User: The target is the lysozyme inhibitor LprI N-terminal domain-containing protein from Solirubrobacter.

Target sequence: MRWCALVLGLIVVGCGGPDREAFVREANTACRDRAAGQEALGALPTDELLDASTKLYEQELARLKALEPPEKDRAAHARWVRANAEVVEAWRRYAADADSRAARERVLVRFDRAAELAGELGLSQCDG

Starting nanobody, numbered sequentially rather than by an antibody scheme: QVQLQESGGGLVQAGGSLRLSCAASGRTKSLKAMAWFRQTPGKEREFVAAIRLAKGTTLYADSVKGRLTISRGNAKNTVSLQMNVLKPDDTAVYYCAADRFLPLDVFDYWGQGTQVTVSS

Modelled complex:
Amino acid sequence: MRWCALVLGLIVVGCGGPDREAFVREANTACRDRAAGQEALGALPTDELLDASTKLYEQELARLKALEPPEKDRAAHARWVRANAEVVEAWRRYAADADSRAARERVLVRFDRAAELAGELGLSQCDG
Amino acid sequence: QVQLQESGGGLVQAGGSLRLSCAASGRTKSLKAMAWFRQTPGKEREFVAAIRLAKGTTLYADSVKGRLTISRGNAKNTVSLQMNVLKPDDTAVYYCAADRFLPLDVFDYWGQGTQVTVSS
């Protein structure tokens, strides 16, 4: 038992792990922050832009891995994290070969898969 | 999976006006920019105008500056192209396009196009 809520002057945070509202809020914040970071990149040379985008997705992935889903969402969260790891890898390949249409298409495909899984979790800032 | 649907094309006399519209559906939250291109048969697609969806910043081709205006529409994920003082040279199929990877100049999604014909 990690935490329990009590009445009568003792405050113990809830039992059974983090609630879904906290999981959703933290996940959406991570995705919102990554999207805002991409918007702020502005007019960079292409190579720097792709490298910076890759770093934003790496930072997002680290935050998604650190989330504590409720028990009922643990398997779906793990699949979603794996899909986001694939997005990061696709970005790395695209950044290494900026002229490759195939590399760019791979980013799009991996992003859509991750967004689909986010939608199944109810993550409105992460579902594309 | 983003789908784009153009509307508002047609036949108009030189000096006239048209308003084109494009609605995006599907995974639209990740879209960063929308644009209009145009194409005459046998030629490459030509950039017309673009808008960044979050900030509303616009960019125009020199050939259309001052006559055509891109704006965000009233409906969510919709953009419009107001076309004024139309010339026969504006005759083309107009395509809506969308980009997910700001601020890259590559458009990943394309509509089917709408015909604009400007007669003398």

Advisor: All structures and binding outcomes here are computational estimates, and none has been measured.

User: The first step is L to F at position 104, in the binder's CDR3. What happens?

Advisor: Predicted affinity is lower, so the starting design remains the current lead. Binder L104 has no steady contact with the target, and the F104 variant cannot be placed reliably. The contacts therefore leave this loss unexplained.

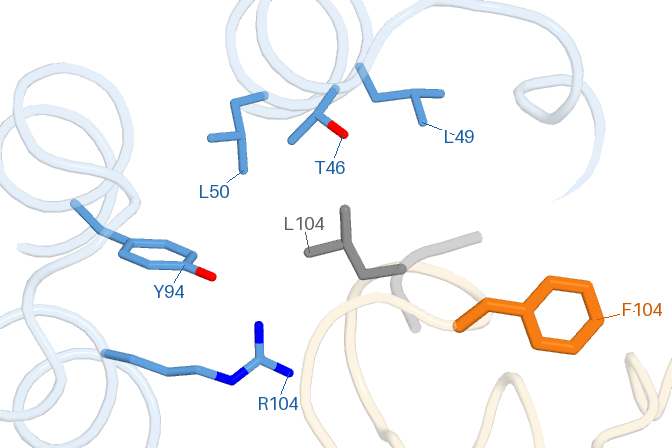
L to F at position 104, with the old side chain gray, the new one orange, and target residues including T46, L49 and R104 blue. Here and below, any dashes link polar atoms that lie close in one sampled model; only those that persist from model to model count as bonds in the text.

User: What about K to R at position 29, in CDR1?

Advisor: That makes a poorer predicted binder, and K29 stays. The lysine forms a salt bridge with target D127 and hydrogen bonds to the backbones of target S124 and G128. The variant's pose is uncertain, but since arginine keeps the positive charge, side-chain length or shape may matter here.

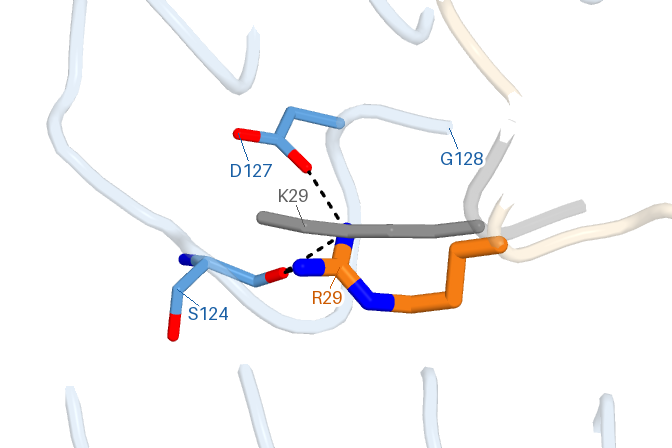
K to R at position 29, beside target S124, D127 and G128.

User: And S to H at position 30, next door?

Advisor: Predicted affinity is much lower, so the edit is dropped. Binder S30 rests against target F111 and G128, and its backbone hydrogen bonds to that of G128. No dependable pose emerges with histidine, whose ring may be too large for such a close approach.

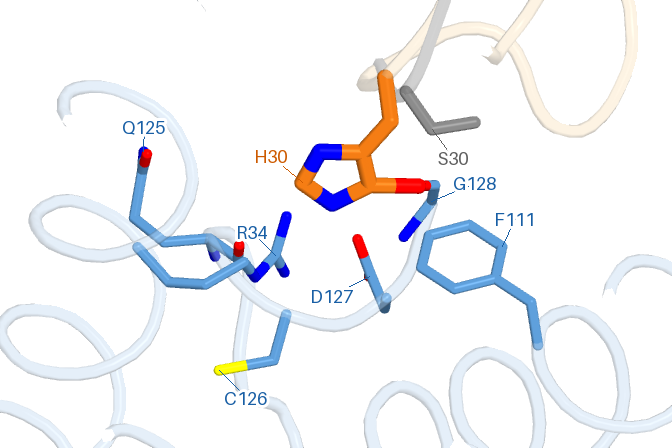
S to H at position 30, with target R34, F111, D127 and G128.

User: How does R to V at position 27, also in CDR1, fare?

Advisor: It is a far poorer predicted binder. In the current lead, R27 lies along target A115 and E116 and hydrogen bonds to the backbone of target D127. Valine's contacts are uncertain, but its short side chain has neither that reach nor a hydrogen bond donor.

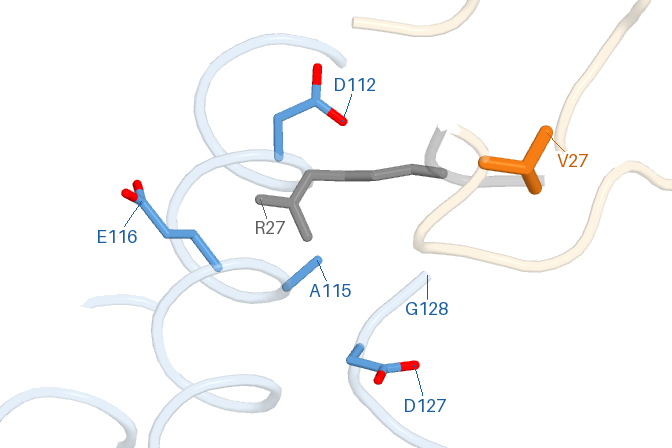
R to V at position 27, overlaid on the earlier design's pose, with target A115, E116 and D127.

User: Suppose the edit is R to Y at position 27.

Advisor: Again predicted affinity is much lower, and R27 stays. Tyrosine is larger than valine and can donate a hydrogen bond, yet this variant also lacks a reliable pose. Spanning target A115, E116 and D127 may take arginine's flexibility, its positive charge, or both.

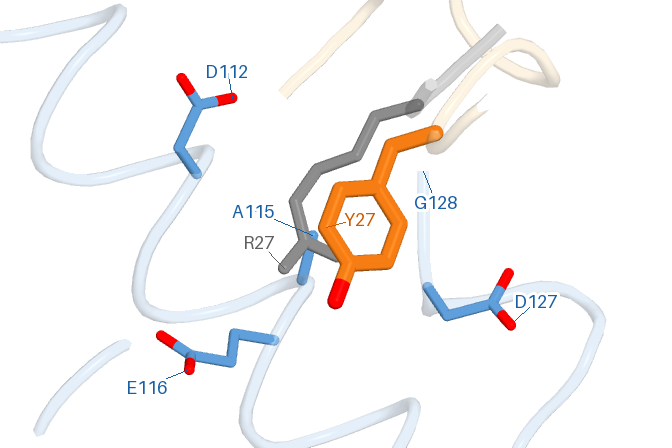
R to Y at position 27, near target D112, A115, E116 and D127.

User: What does K to F at position 29 do?

Advisor: It lowers predicted affinity sharply and is not kept. The model cannot settle on a placement, but phenylalanine has no way to reproduce lysine's salt bridge to target D127 or its side-chain hydrogen bond to target S124. Losing that polar chemistry plausibly explains why it fares worse than arginine.

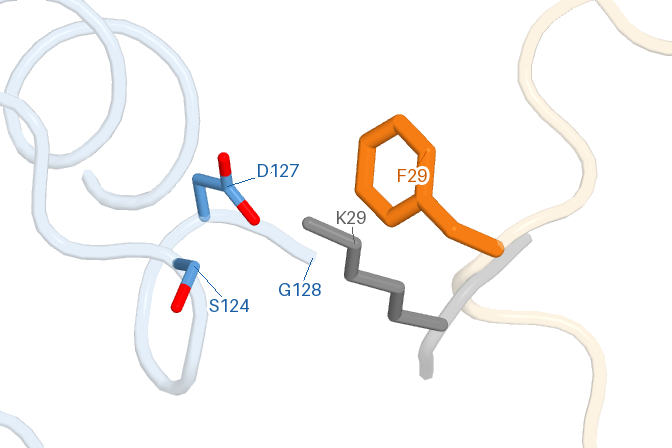
K to F at position 29, with target S124, D127 and G128.

User: Next is S to Y at position 30.

Advisor: The result is a much poorer predicted binder, leaving the current lead unchanged. Where serine fits closely against target F111 and G128, tyrosine gives no trustworthy arrangement. As with histidine, crowding is a reasonable guess, even with an aromatic target residue nearby.

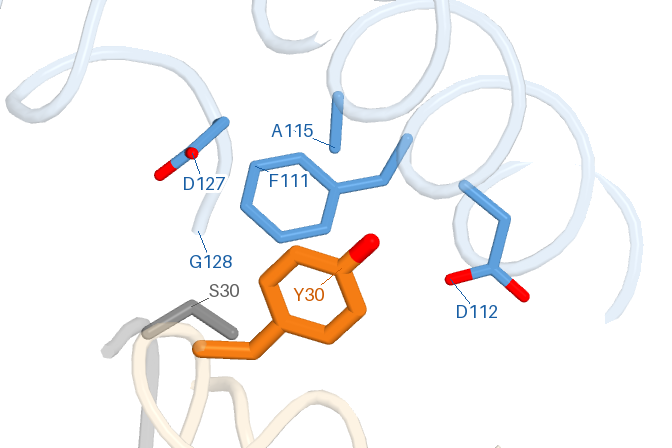
S to Y at position 30, among target F111, D112, A115 and G128.

User: In CDR3, what comes of D to I at position 108?

Advisor: Predicted affinity is lower, so the aspartate stays. Binder D108 makes a salt bridge with target R104 and touches target L108. Isoleucine's placement is unresolved. It might suit the leucine, but it cannot pair with the arginine's charge, which is probably the cost.

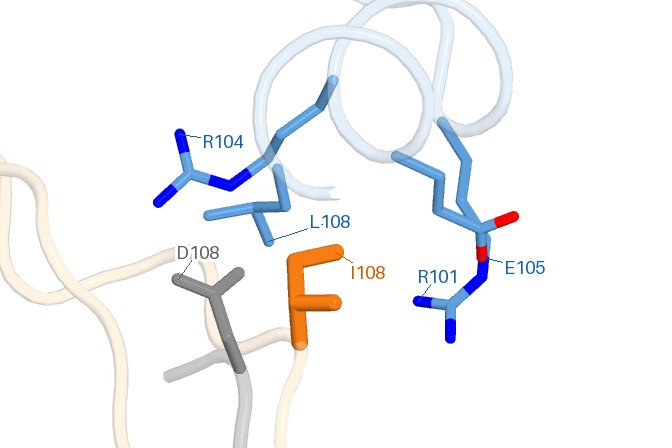
D to I at position 108, with target R101, R104, E105 and L108.

User: How about S to R at position 30?

Advisor: This is a far poorer predicted binder, and S30 is retained. No reliable pose shows what replaces serine's contacts with target F111 and G128. Three larger residues of differing chemistry now fare badly here, which suggests that space is the constraint.

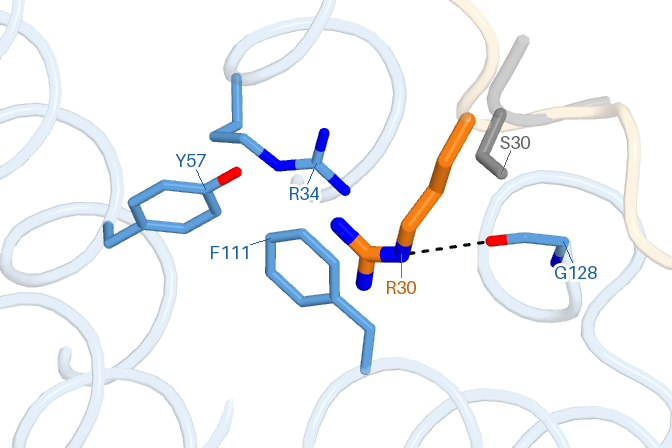
S to R at position 30, with target R34, Y57, F111 and G128.

User: What follows from P to S at position 103, in CDR3?

Advisor: Predicted affinity is higher, and this becomes the current lead. Proline sits against target L49, whereas serine only grazes target L44, T46, L49 and R104.

The gains appear elsewhere. Binder R27 loses contact with target E116 but forms a salt bridge with target D112, while binder R100 and L102 meet target L108 and E39, respectively. Removing proline's backbone constraint may let the loop settle more favorably.

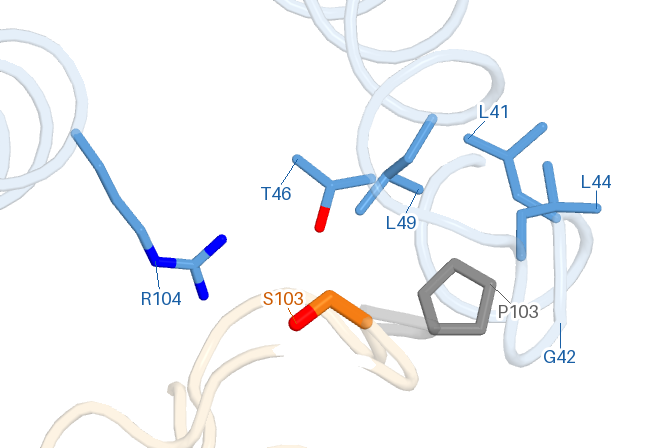
P to S at position 103, with target L44, T46, L49 and R104.

User: The next step combines K to A at position 32 in CDR1 with L to G at position 102 and L to T at position 104 in CDR3. What is the outcome?

Advisor: Together they give a poorer predicted binder, and the set is dropped. Binder L102 lies against target E39 and G42, and binder L104 against target A43, but their replacements make only glancing contact. A32 loses the lysine's faint contacts, and the salt bridge from binder R27 to target D112 disappears.

Binder R52 and A54 gain some contacts, apparently too little to compensate. Reduced CDR3 packing is a possible cause, though no single edit can be blamed.

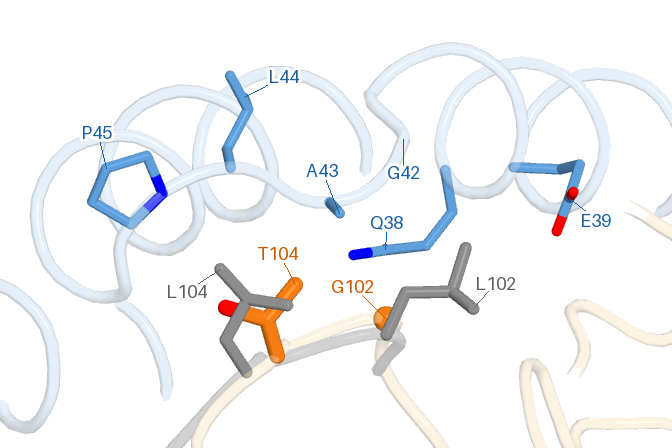
L to G at position 102 and L to T at position 104, with target E39, G42, A43 and L44.

User: Now take A to I at position 33, R to D at position 52 and L to T at position 104, one in each CDR.

Advisor: This combination is a better predicted binder, and all three edits enter the current lead. Binder T104 keeps the leucine's contact with target A43 and adds packing and hydrogen bonds to target L44, using both its backbone and its hydroxyl. Binder I33 only brushes A43, while binder F101 gains target L49 and F111.

There are apparent costs: binder R52's salt bridge and hydrogen bond to target E39 vanish, and D52 puts a negative charge near that glutamate. The new contacts may outweigh this, but the edits' effects cannot be separated.

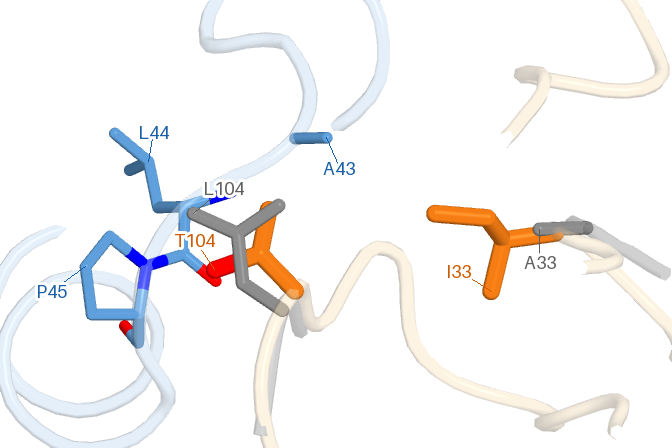
L to T at position 104 and A to I at position 33, with target A43, L44 and P45.

User: What happens with D to Q at position 99, in CDR3?

Advisor: Predicted affinity is much higher, making this the current lead. The local contacts do not explain it, since binder D99 has a salt bridge with target R104 and Q99 hardly reaches that residue.

However, the pose shifts. Binder R27 gains contact with target A115 and G128, binder K29 also meets G128, and binder D52 is no longer close to target E39. Binder K55 loses its own contacts with E39. The benefit may come from this overall repositioning.

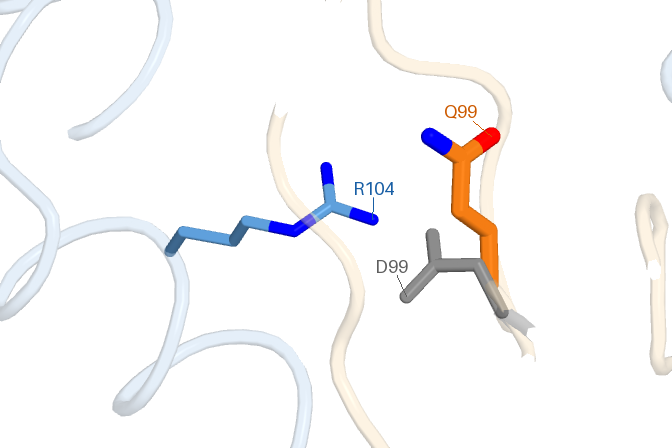
D to Q at position 99, beside target R104.

User: And F to L at position 101, in the same loop?

Advisor: Predicted affinity falls steeply, so F101 stays. Its ring nestles among target Q38, Y57, W91, V107, L108 and F111. Leucine keeps W91, V107, L108 and a backbone hydrogen bond to target R104, but loses Q38, Y57 and F111. This largely hydrophobic pocket seems to need the broader aromatic side chain to fill it.

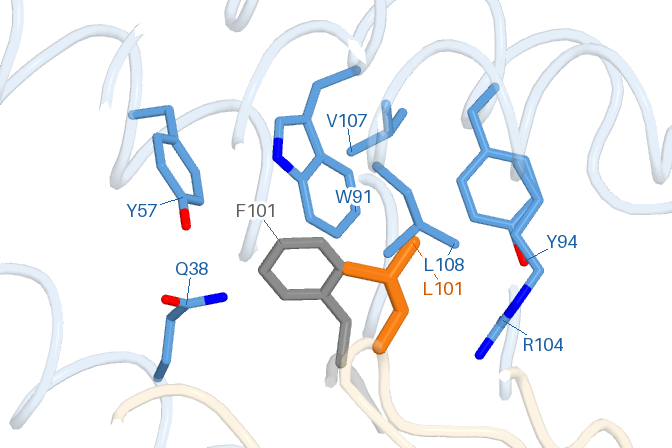
F to L at position 101, among target Q38, Y57, W91, V107 and L108.

User: What about R to I at position 27, K to N at position 32 and D to P at position 108 together?

Advisor: They make a much poorer predicted binder, and none is carried forward. In the current lead, R27 and D108 form salt bridges with target D112 and R104, respectively, and K32 hydrogen bonds to the backbones of target E39 and L41. The variant has no dependable pose. Removing all three charged side chains probably disrupts these links, but each edit's share is unknown.

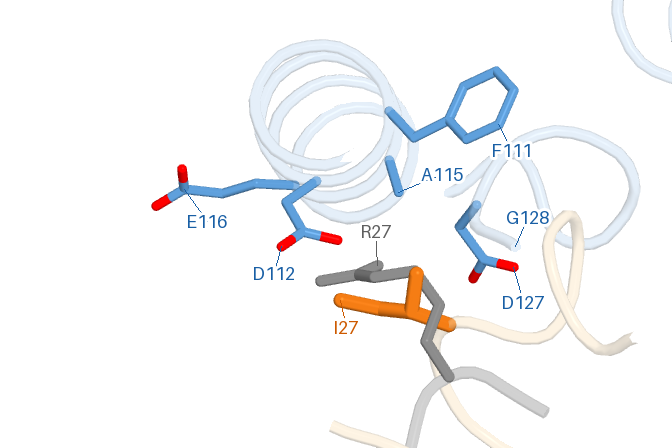
R to I at position 27, with target F111, D112, A115 and D127.

User: How does R to P at position 27 do on its own?

Advisor: Predicted affinity is far lower, and the current lead stands. Arginine lies across target F111, D112, A115 and G128, pairing with D112's charge and bonding to the backbone of target D127. Proline merely skims this patch. Binder K29 and S30 gain hydrogen bonds to target G128, but these seem unable to replace arginine's reach and charge.

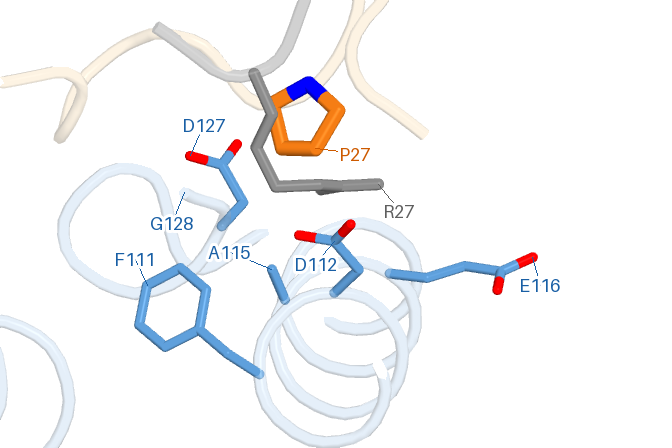
R to P at position 27, near target D112, A115, D127 and G128.

User: What is the effect of L to I at position 102, in CDR3?

Advisor: It is a poorer predicted binder, so leucine stays. Binder L102 touches target G42 and L49, while isoleucine touches L49 and L50. Binder K32 and K55 also lose hydrogen bonds to the target backbone from E39 to L41, although binder R100 gains a salt bridge with target D112. Branching closer to the backbone may ease the binder away from the stretch around G42.

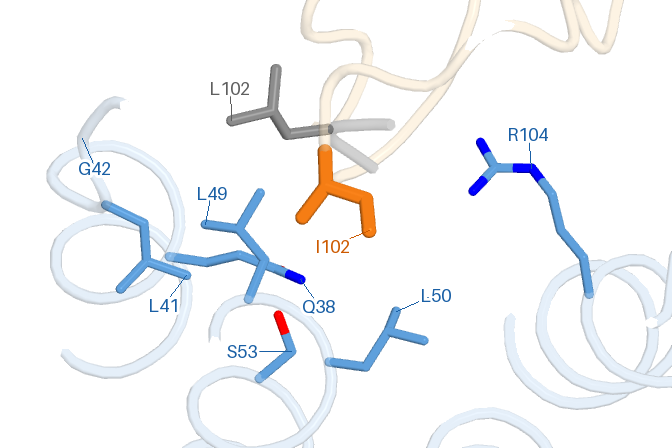
L to I at position 102, with target L41, G42, L49 and L50.

User: Which design comes out best overall?

Advisor: The lead from step 13, whose predicted affinity is much higher than the start's and whose interface is modelled with confidence. It carries A to I at position 33, R to D at position 52, D to Q at position 99, P to S at position 103 and L to T at position 104.

Its sequence: QVQLQESGGGLVQAGGSLRLSCAASGRTKSLKIMAWFRQTPGKEREFVAAIDLAKGTTLYADSVKGRLTISRGNAKNTVSLQMNVLKPDDTAVYYCAAQRFLSTDVFDYWGQGTQVTVSS

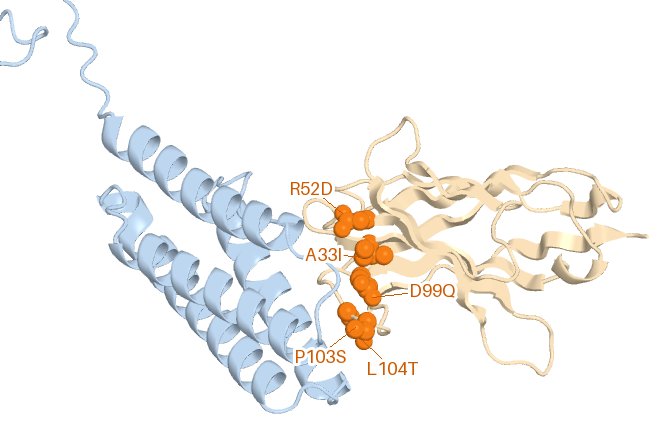
The whole final complex, with the target pale blue, the binder pale orange, and side chains that differ from the start as orange spheres.

User: So what does this target want from a binder?

Advisor: In CDR3, the predictions favor aromatic F101 in the pocket around target W91, L102 against target G42 and L49, and acidic D108 beside target R104. In CDR1, they favor long, positive side chains, with R27 pairing with target D112 and K29 with target D127. Binder K32 and K55 add hydrogen bonds to the target backbone from E39 to L41.

They also favor binder Q99 and S103, which seem to help other residues make contact. I33, D52 and T104 are supported only as a group.

The edits to avoid are bulky residues at binder position 30, at least in the starting pose, and those that remove the charge at 27, 29 or 108. Even conservative swaps at 29, 101 and 102 lower predicted affinity, so shape appears to matter alongside chemical class.